The binder covered a patch built mostly of loops on Immunity protein 50 from Hymenobacter, where acidic side chains lay alongside exposed phenylalanine, valine, leucine and isoleucine.

Target sequence: MNNLPDFIAIYGDLHDALVEQVRTMYAPEGLTLQVTVQCMKQIDEGEWVFLDMTFEHVQEFRLPLDTRTQVIFELTAVVWGDKFVFDFLPRYIPPQGIDEHRESYFYLVCSAFDVRERSMTSI

Starting nanobody: QVQLAESGGGLVQPGGSLRLSCSASGGTFSLSTMGWYRQAPGKQRELVASIYLGDRVITNYADSVKGRFTISRDNVEKRVYLEMNNLKPEDTAVYYCNAKRRSTRYWGQGTQVTVSS

In silico complex, binder last:
Amino acid sequence: MNNLPDFIAIYGDLHDALVEQVRTMYAPEGLTLQVTVQCMKQIDEGEWVFLDMTFEHVQEFRLPLDTRTQVIFELTAVVWGDKFVFDFLPRYIPPQGIDEHRESYFYLVCSAFDVRERSMTSI
Amino acid sequence: QVQLAESGGGLVQPGGSLRLSCSASGGTFSLSTMGWYRQAPGKQRELVASIYLGDRVITNYADSVKGRFTISRDNVEKRVYLEMNNLKPEDTAVYYCNAKRRSTRYWGQGTQVTVSS
């Protein structure tokens, strides 16, 4: 999935999502970040799933020192020109413009993203 | 529906301490993440602290309050607290308790904190 309105409709703002892993990957075309969370889906009776979010051509970001201790209270994800802003820990409610997103302790700006869902059923 | 009520605000001198309390009612106090926000005159409402209570306790603080403020949660009493120490004039604001249930965000009425000599 790579459509922001569809992402928001299915997953909402990732309230209470647990950050499991953040990986940085250098590729010939630029920096890629992968963020894996456990979250509750907005539309499927509150089903808990893993999300593997891949962000491509990352131009700027800030990560907390230990991402494994982070809970998303409210994600803000917006279009900014030809780019996407994903703000996992907004400092202001609501953030107004890119400069307020840049004050976040956990945000990124990318050109493209892809989201893949995995079931939490372990049997 | 969830109802939130703040208390414990007031007037204190710089360097003083206050303890804010937020009670949650009207639903279940099983909300995993709750928080405190503040709004000074002419400014936007900003995060002060948040607490997640699940398999483990996770807290977040604004840089401006780290080491001075402590958020805690009592699920038996269905309360969230903000212990504020070494208060400064820039901490003057209305403080709001916040919680979410699904996609709905709940706010209390706010409690005024004024730090002034």

Structures and binding changes alike came from a model's predictions for each variant, not from measurement. Residues are numbered sequentially along each chain, not by an antibody scheme.

At the start, the nanobody's T33, Y37, N98 and K100 gathered around target F73. Its CDR2 rested against target L18 and V71, its CDR3 formed salt bridges with target D13 and E74, and framework residues R45 and L47 paired backbone to backbone with target I93 and R91. Each candidate was made from the best design so far, called the parent.

The first candidate was S32->N/Y52->S/R105->K. In the parent, S32 grazed target D16, Y52 lay against target D16, L18 and V71, and R105 paired with target E74. Computed binding fell sharply, and the model could not place the binder reliably. Losing the aromatic ring may have mattered, but the three edits could not be separated.

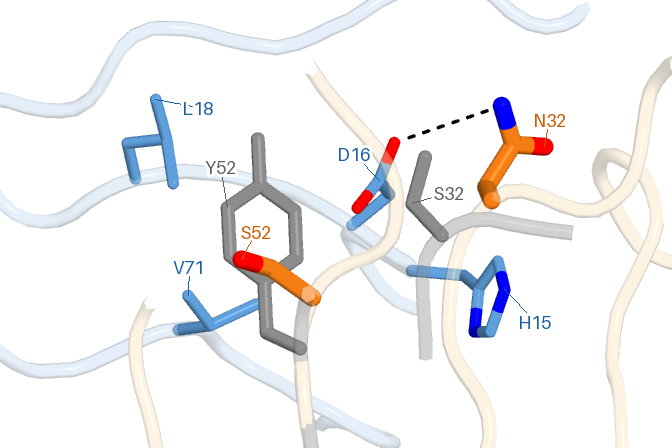
Y52->S and S32->N near target H15, D16, L18 and V71, with old side chains gray, new ones orange and target residues blue. The close-ups each come from a single predicted structure, whose polar contacts are dashed; the text follows the consensus of the predictions, so the two can differ.

T28->S changed a CDR1 residue that had no lasting contact with the target. The edit was predicted to be beneficial and was carried forward. Serine made no steady contact either, although binder R102 gained a salt bridge with target E45. Any effect was presumably indirect.

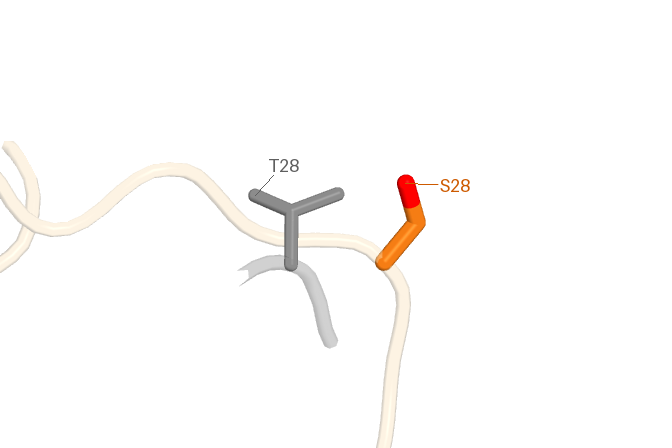
T28->S, with no target residue close enough to be drawn.

In CDR3, S103->R replaced a serine that only brushed target Q42. This was predicted to be neutral, and the parent stayed. Arginine reached the backbone of target A9 with a hydrogen bond, perhaps too little to repay the cost of ordering a long, flexible side chain.

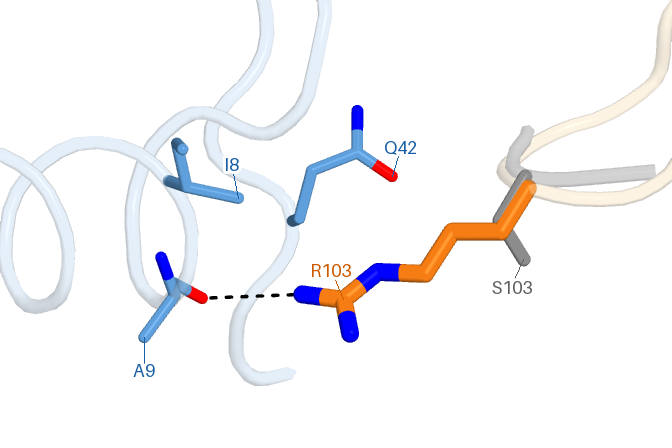
S103->R near target I8, A9 and Q42.

I58->V shortened a CDR2 side chain resting on target T69, Q70 and V71. Computed binding was essentially unchanged, so the edit was not kept. Valine touched the same residues, suggesting that isoleucine's extra methyl group contributed little.

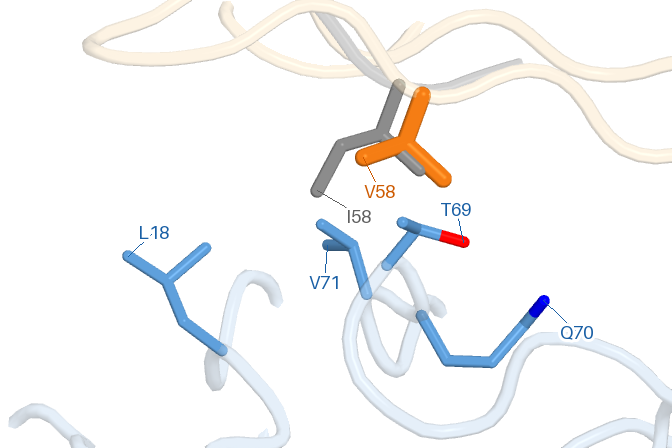
I58->V beside target L18, T69, Q70 and V71.

R56->A replaced the CDR2 arginine that formed a salt bridge with target E20 and a hydrogen bond to the backbone of target R68. The result was a predicted loss. Alanine held no steady contact, and binder I58 slipped off target Q70. The missing charge pair and hydrogen bond were the likely cause.

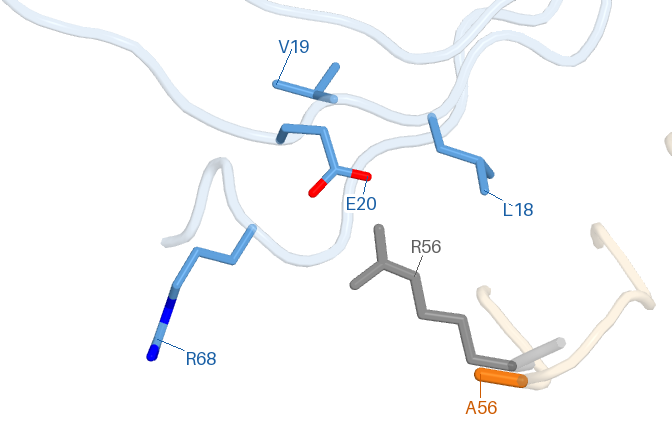
R56->A near target L18, V19, E20 and R68.

R56->F put an aromatic ring in place of that same link to target E20 and R68. By the model, this candidate was much less likely to bind, and it had no dependable pose. Bulk apparently could not stand in for arginine's positive charge and hydrogen bond donors.

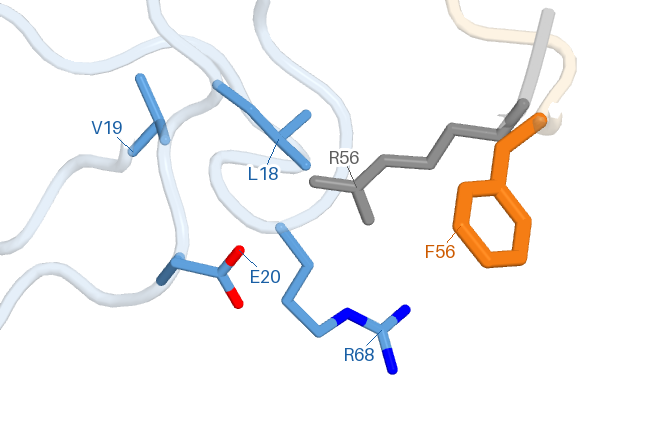
R56->F near target L18, V19, E20 and R68.

T33->L altered a CDR1 residue that touched target F73 and hydrogen bonded to target D16 through both backbone and side chain. It was predicted to be deleterious. Leucine lay against target H15, V71 and F73, but the bonds to D16 vanished and binder K100 lost touch with F73. Added hydrophobic contact seemed a poor trade for well-placed hydrogen bonds.

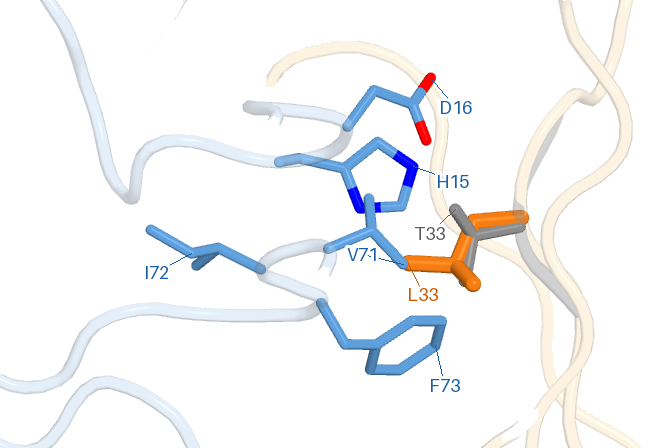
T33->L among target H15, D16, V71 and F73.

Next came Y52->F/D55->F/R102->K. Y52 covered target D16, L18 and V71, D55 had no stable partner, and R102 paired with target E45. A large predicted loss followed, with no trustworthy placement of the binder. Two edits were conservative and the other swapped a charge for a hydrophobic ring, but none could be singled out.

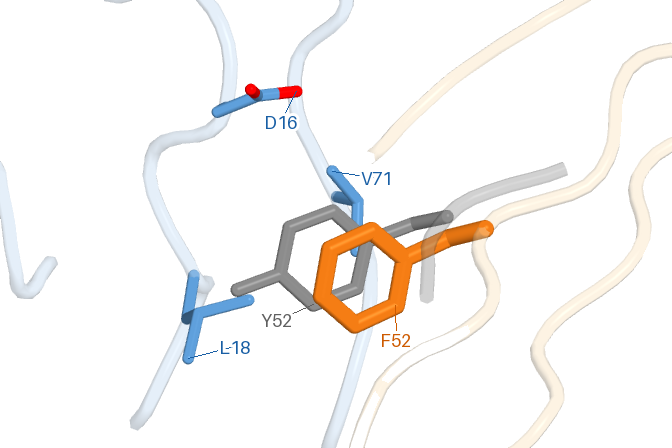
Y52->F beside target D16, L18 and V71.

Y52->K/S103->T/R105->L changed the same tyrosine, the serine grazing target Q42 and the arginine paired with target E74. Computed binding dropped steeply, and the model settled on no clear complex. Giving up both a ring over target L18 and V71 and a charge beside E74 was a plausible cause.

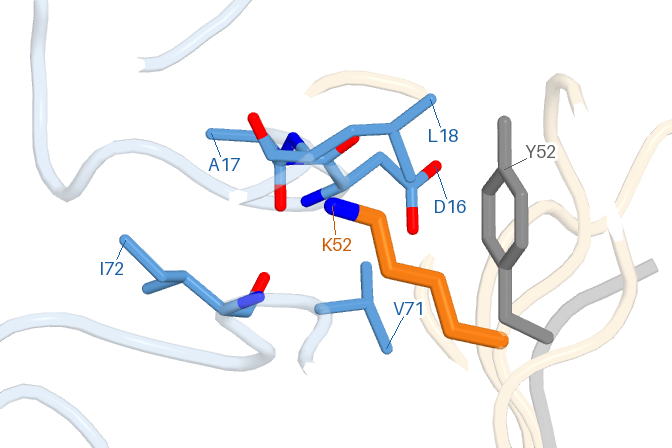
Y52->K, laid onto the parent's pose, near target D16, L18 and V71.

I58->A cut the side chain lying on target T69, Q70 and V71 down to a methyl group. Computed binding went up, and this candidate became the parent. Alanine retained only the contact with V71, while the framework engaged further: binder N60 hydrogen bonded to the backbone of target V71, and binder E46 and L47 met target R91 and L89. Binder Y52 left target D16, and binder R102 left target E45. Trimming further than valine may have let the framework settle closer.

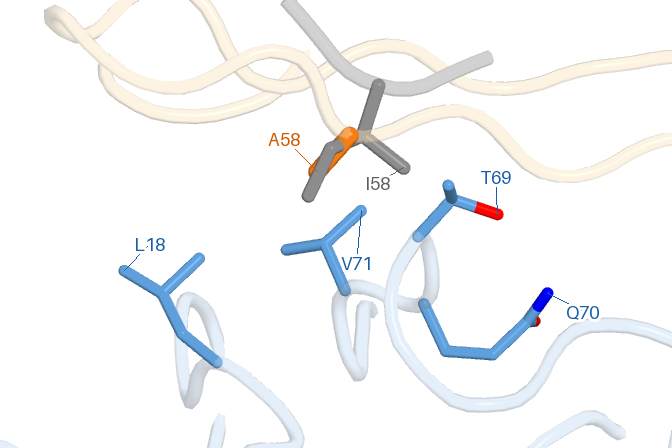
I58->A beside target L18, T69, Q70 and V71.

S103->Q lengthened a serine that by now had no steady target contact. The model saw little difference, and the parent was retained. Glutamine hydrogen bonded to target Q42, and binder Q44 did so to target E100, while binder R105 lost its contact with target F73. Exposed hydrogen bonds often just replace bonds to water, which may explain why these brought no gain.

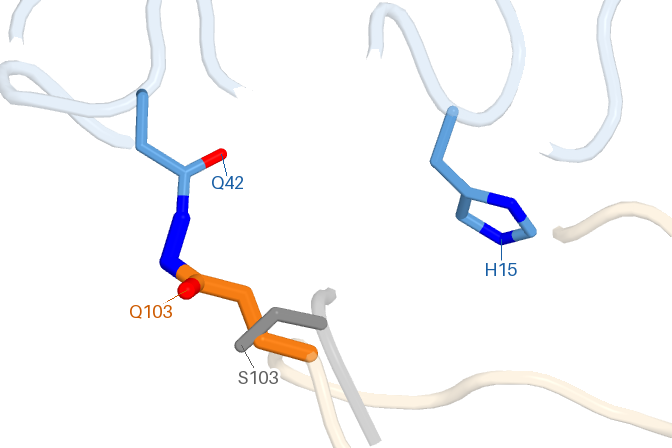
S103->Q near target H15 and Q42.

Y52->H/N98->S/S103->R combined edits to the tyrosine on target L18 and V71, the asparagine on target F73 and the unengaged serine. The combination gave a predicted gain, and all three edits entered the parent. Histidine preserved the contacts with L18 and V71 and added a hydrogen bond to target D16. S98 only skimmed F73, and R103 lightly touched target I8, A9, G12 and Q42. A ring that both packs and donates a hydrogen bond was an appealing explanation, but histidine was never tested alone.

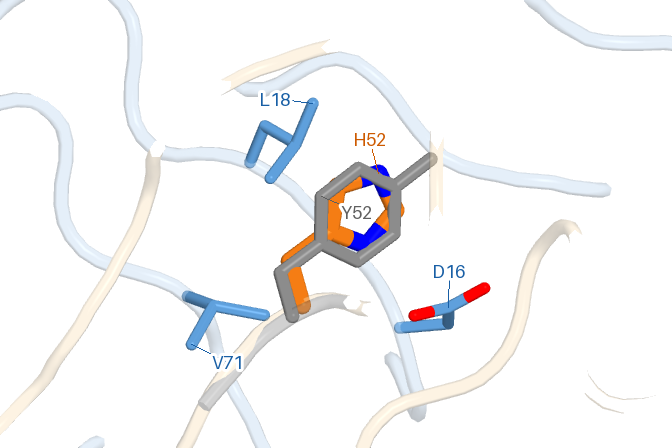
Y52->H beside target D16, L18 and V71.

S50->D introduced an acid at a CDR2 position in faint contact with target V71. The model rated this candidate more likely to bind, making it the new parent. Aspartate only grazed target V71, F73 and L89. These hydrophobic neighbors did not explain the gain.

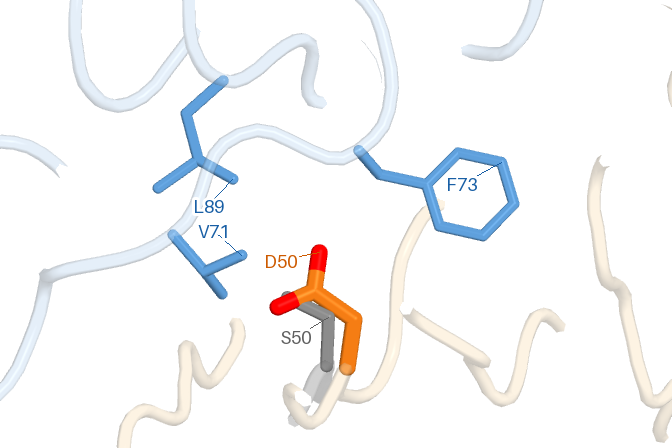
S50->D near target V71, F73 and L89.

R105->M removed the charge from a CDR3 residue that leaned on target F73 and formed a salt bridge with target E74. It was predicted to be strongly deleterious, leaving no reliable pose. Methionine is long enough to pack but cannot pair with an acid, so this single edit pointed to the importance of arginine's charged tip.

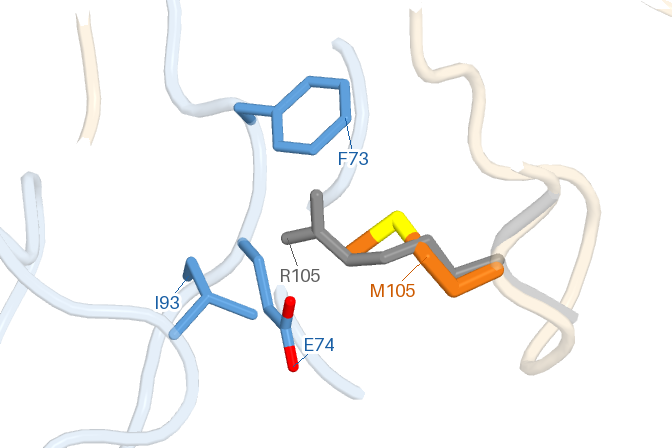
R105->M near target F73, E74 and I93.

In G35->I/A58->W/K100->M, the glycine lay just within reach of target F73 and the alanine touched target V71. The lysine bridged target D13 and E74 while resting on target H15 and F73. The predicted loss was large, and the binder's position became uncertain. Crowding at two small positions, the lost charge, or both could have been responsible.

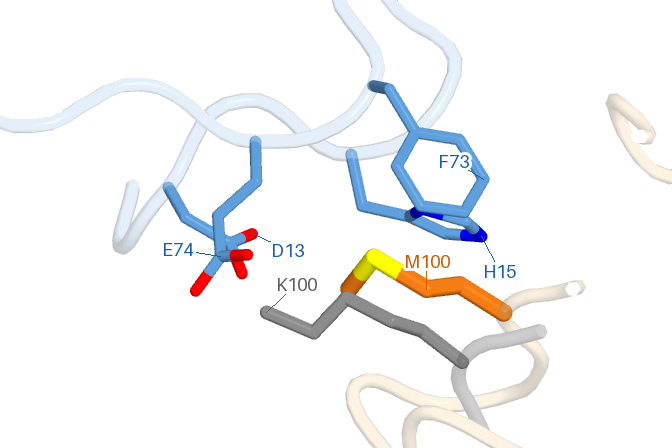
K100->M among target D13, H15, F73 and E74.

T59->Y enlarged a CDR2 residue that lightly touched target T69 and Q70. Computed binding went far down. The tyrosine's backbone hydrogen bonded to that of target T69, and binder R102 regained its salt bridge with target E45, while binder E46 stopped packing against target R91. The ring may have shifted the binder, though these contacts did not account for so large a loss.

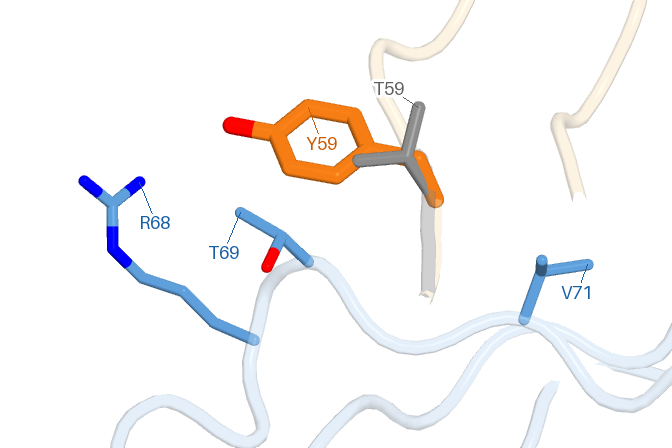
T59->Y near target R68, T69 and V71.

M34->L/S98->H/R103->I changed two residues at the fringe of target F73 and the arginine now resting on target Q42. This candidate was far less likely to bind, by the model, and yielded no convincing complex. Histidine may have crowded the space around F73, but the other edits could also have contributed.

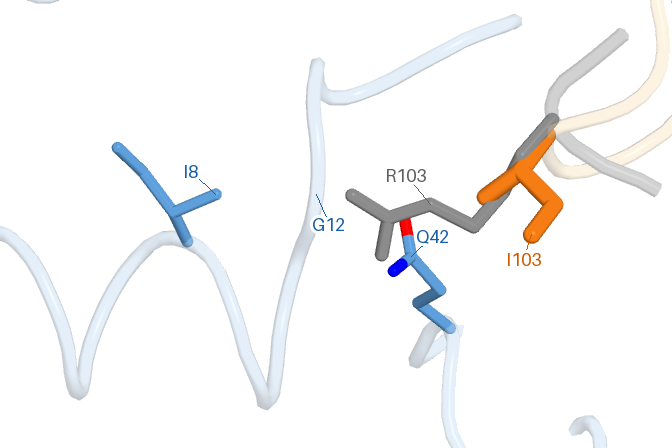
R103->I near target I8, G12 and Q42.

G35->R/R56->Y/R103->T replaced the glycine near target F73, the arginine that lay on target L18 and paired with target E20, and the arginine on target Q42. The set was predicted to be highly deleterious, and the model found no firm placement. Losing the salt bridge fit the earlier results at position 56, and a bulky residue at 35 may have added a clash.

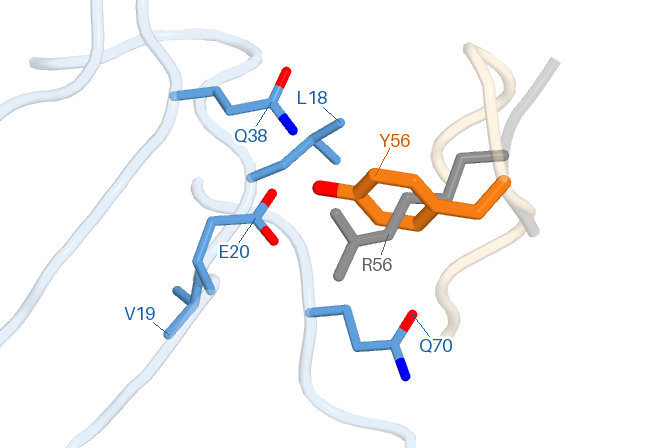
R56->Y, laid onto the parent's pose, near target L18, E20, Q38 and Q70.

The best design overall carried T28->S/S50->D/Y52->H/I58->A/N98->S/S103->R. Its computed binding was far above that of the starting nanobody, and its interface was predicted with confidence.

Final sequence: QVQLAESGGGLVQPGGSLRLSCSASGGSFSLSTMGWYRQAPGKQRELVADIHLGDRVATNYADSVKGRFTISRDNVEKRVYLEMNNLKPEDTAVYYCSAKRRRTRYWGQGTQVTVSS

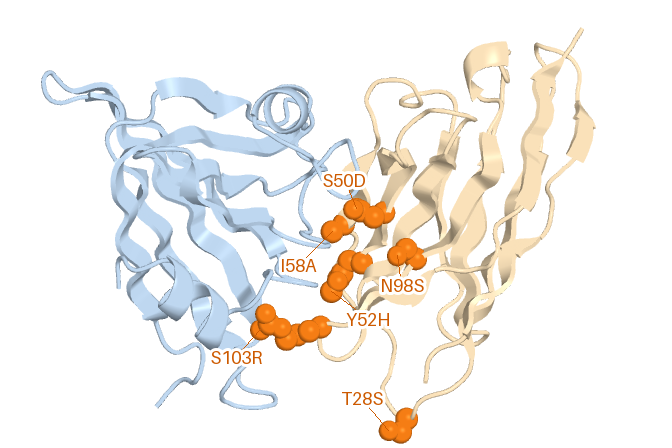
The final complex, with the target pale blue, the binder pale orange and side chains that differ from the start as orange spheres.

Against this target, the predictions favored a binder that surrounded target V71 and F73 while pairing with the nearby acids. That meant positive side chains at binder R56 for target E20, K100 for target D13 and E74, and R105 for target E74, with single edits supporting the two arginines. Target D16 was served by hydrogen bond donors: a small threonine at binder position 33 and a histidine at 52, whose ring also covered target L18 and V71. Binder framework residues 44 to 47 held the target loop from L89 to P94, though no edit tested them.

The predictions also favored alanine at binder position 58 and, for unclear reasons, serine at 28 and aspartate at 50. New hydrogen bonds from position 103 alone made little difference. By the model, the changes to avoid were removing the paired positive charges, trading T33's hydrogen bonds for hydrophobic bulk, and putting a large ring at 59. Enlarging G35 or removing the ring at 52 also looked unfavorable, but that evidence came only from combined edits.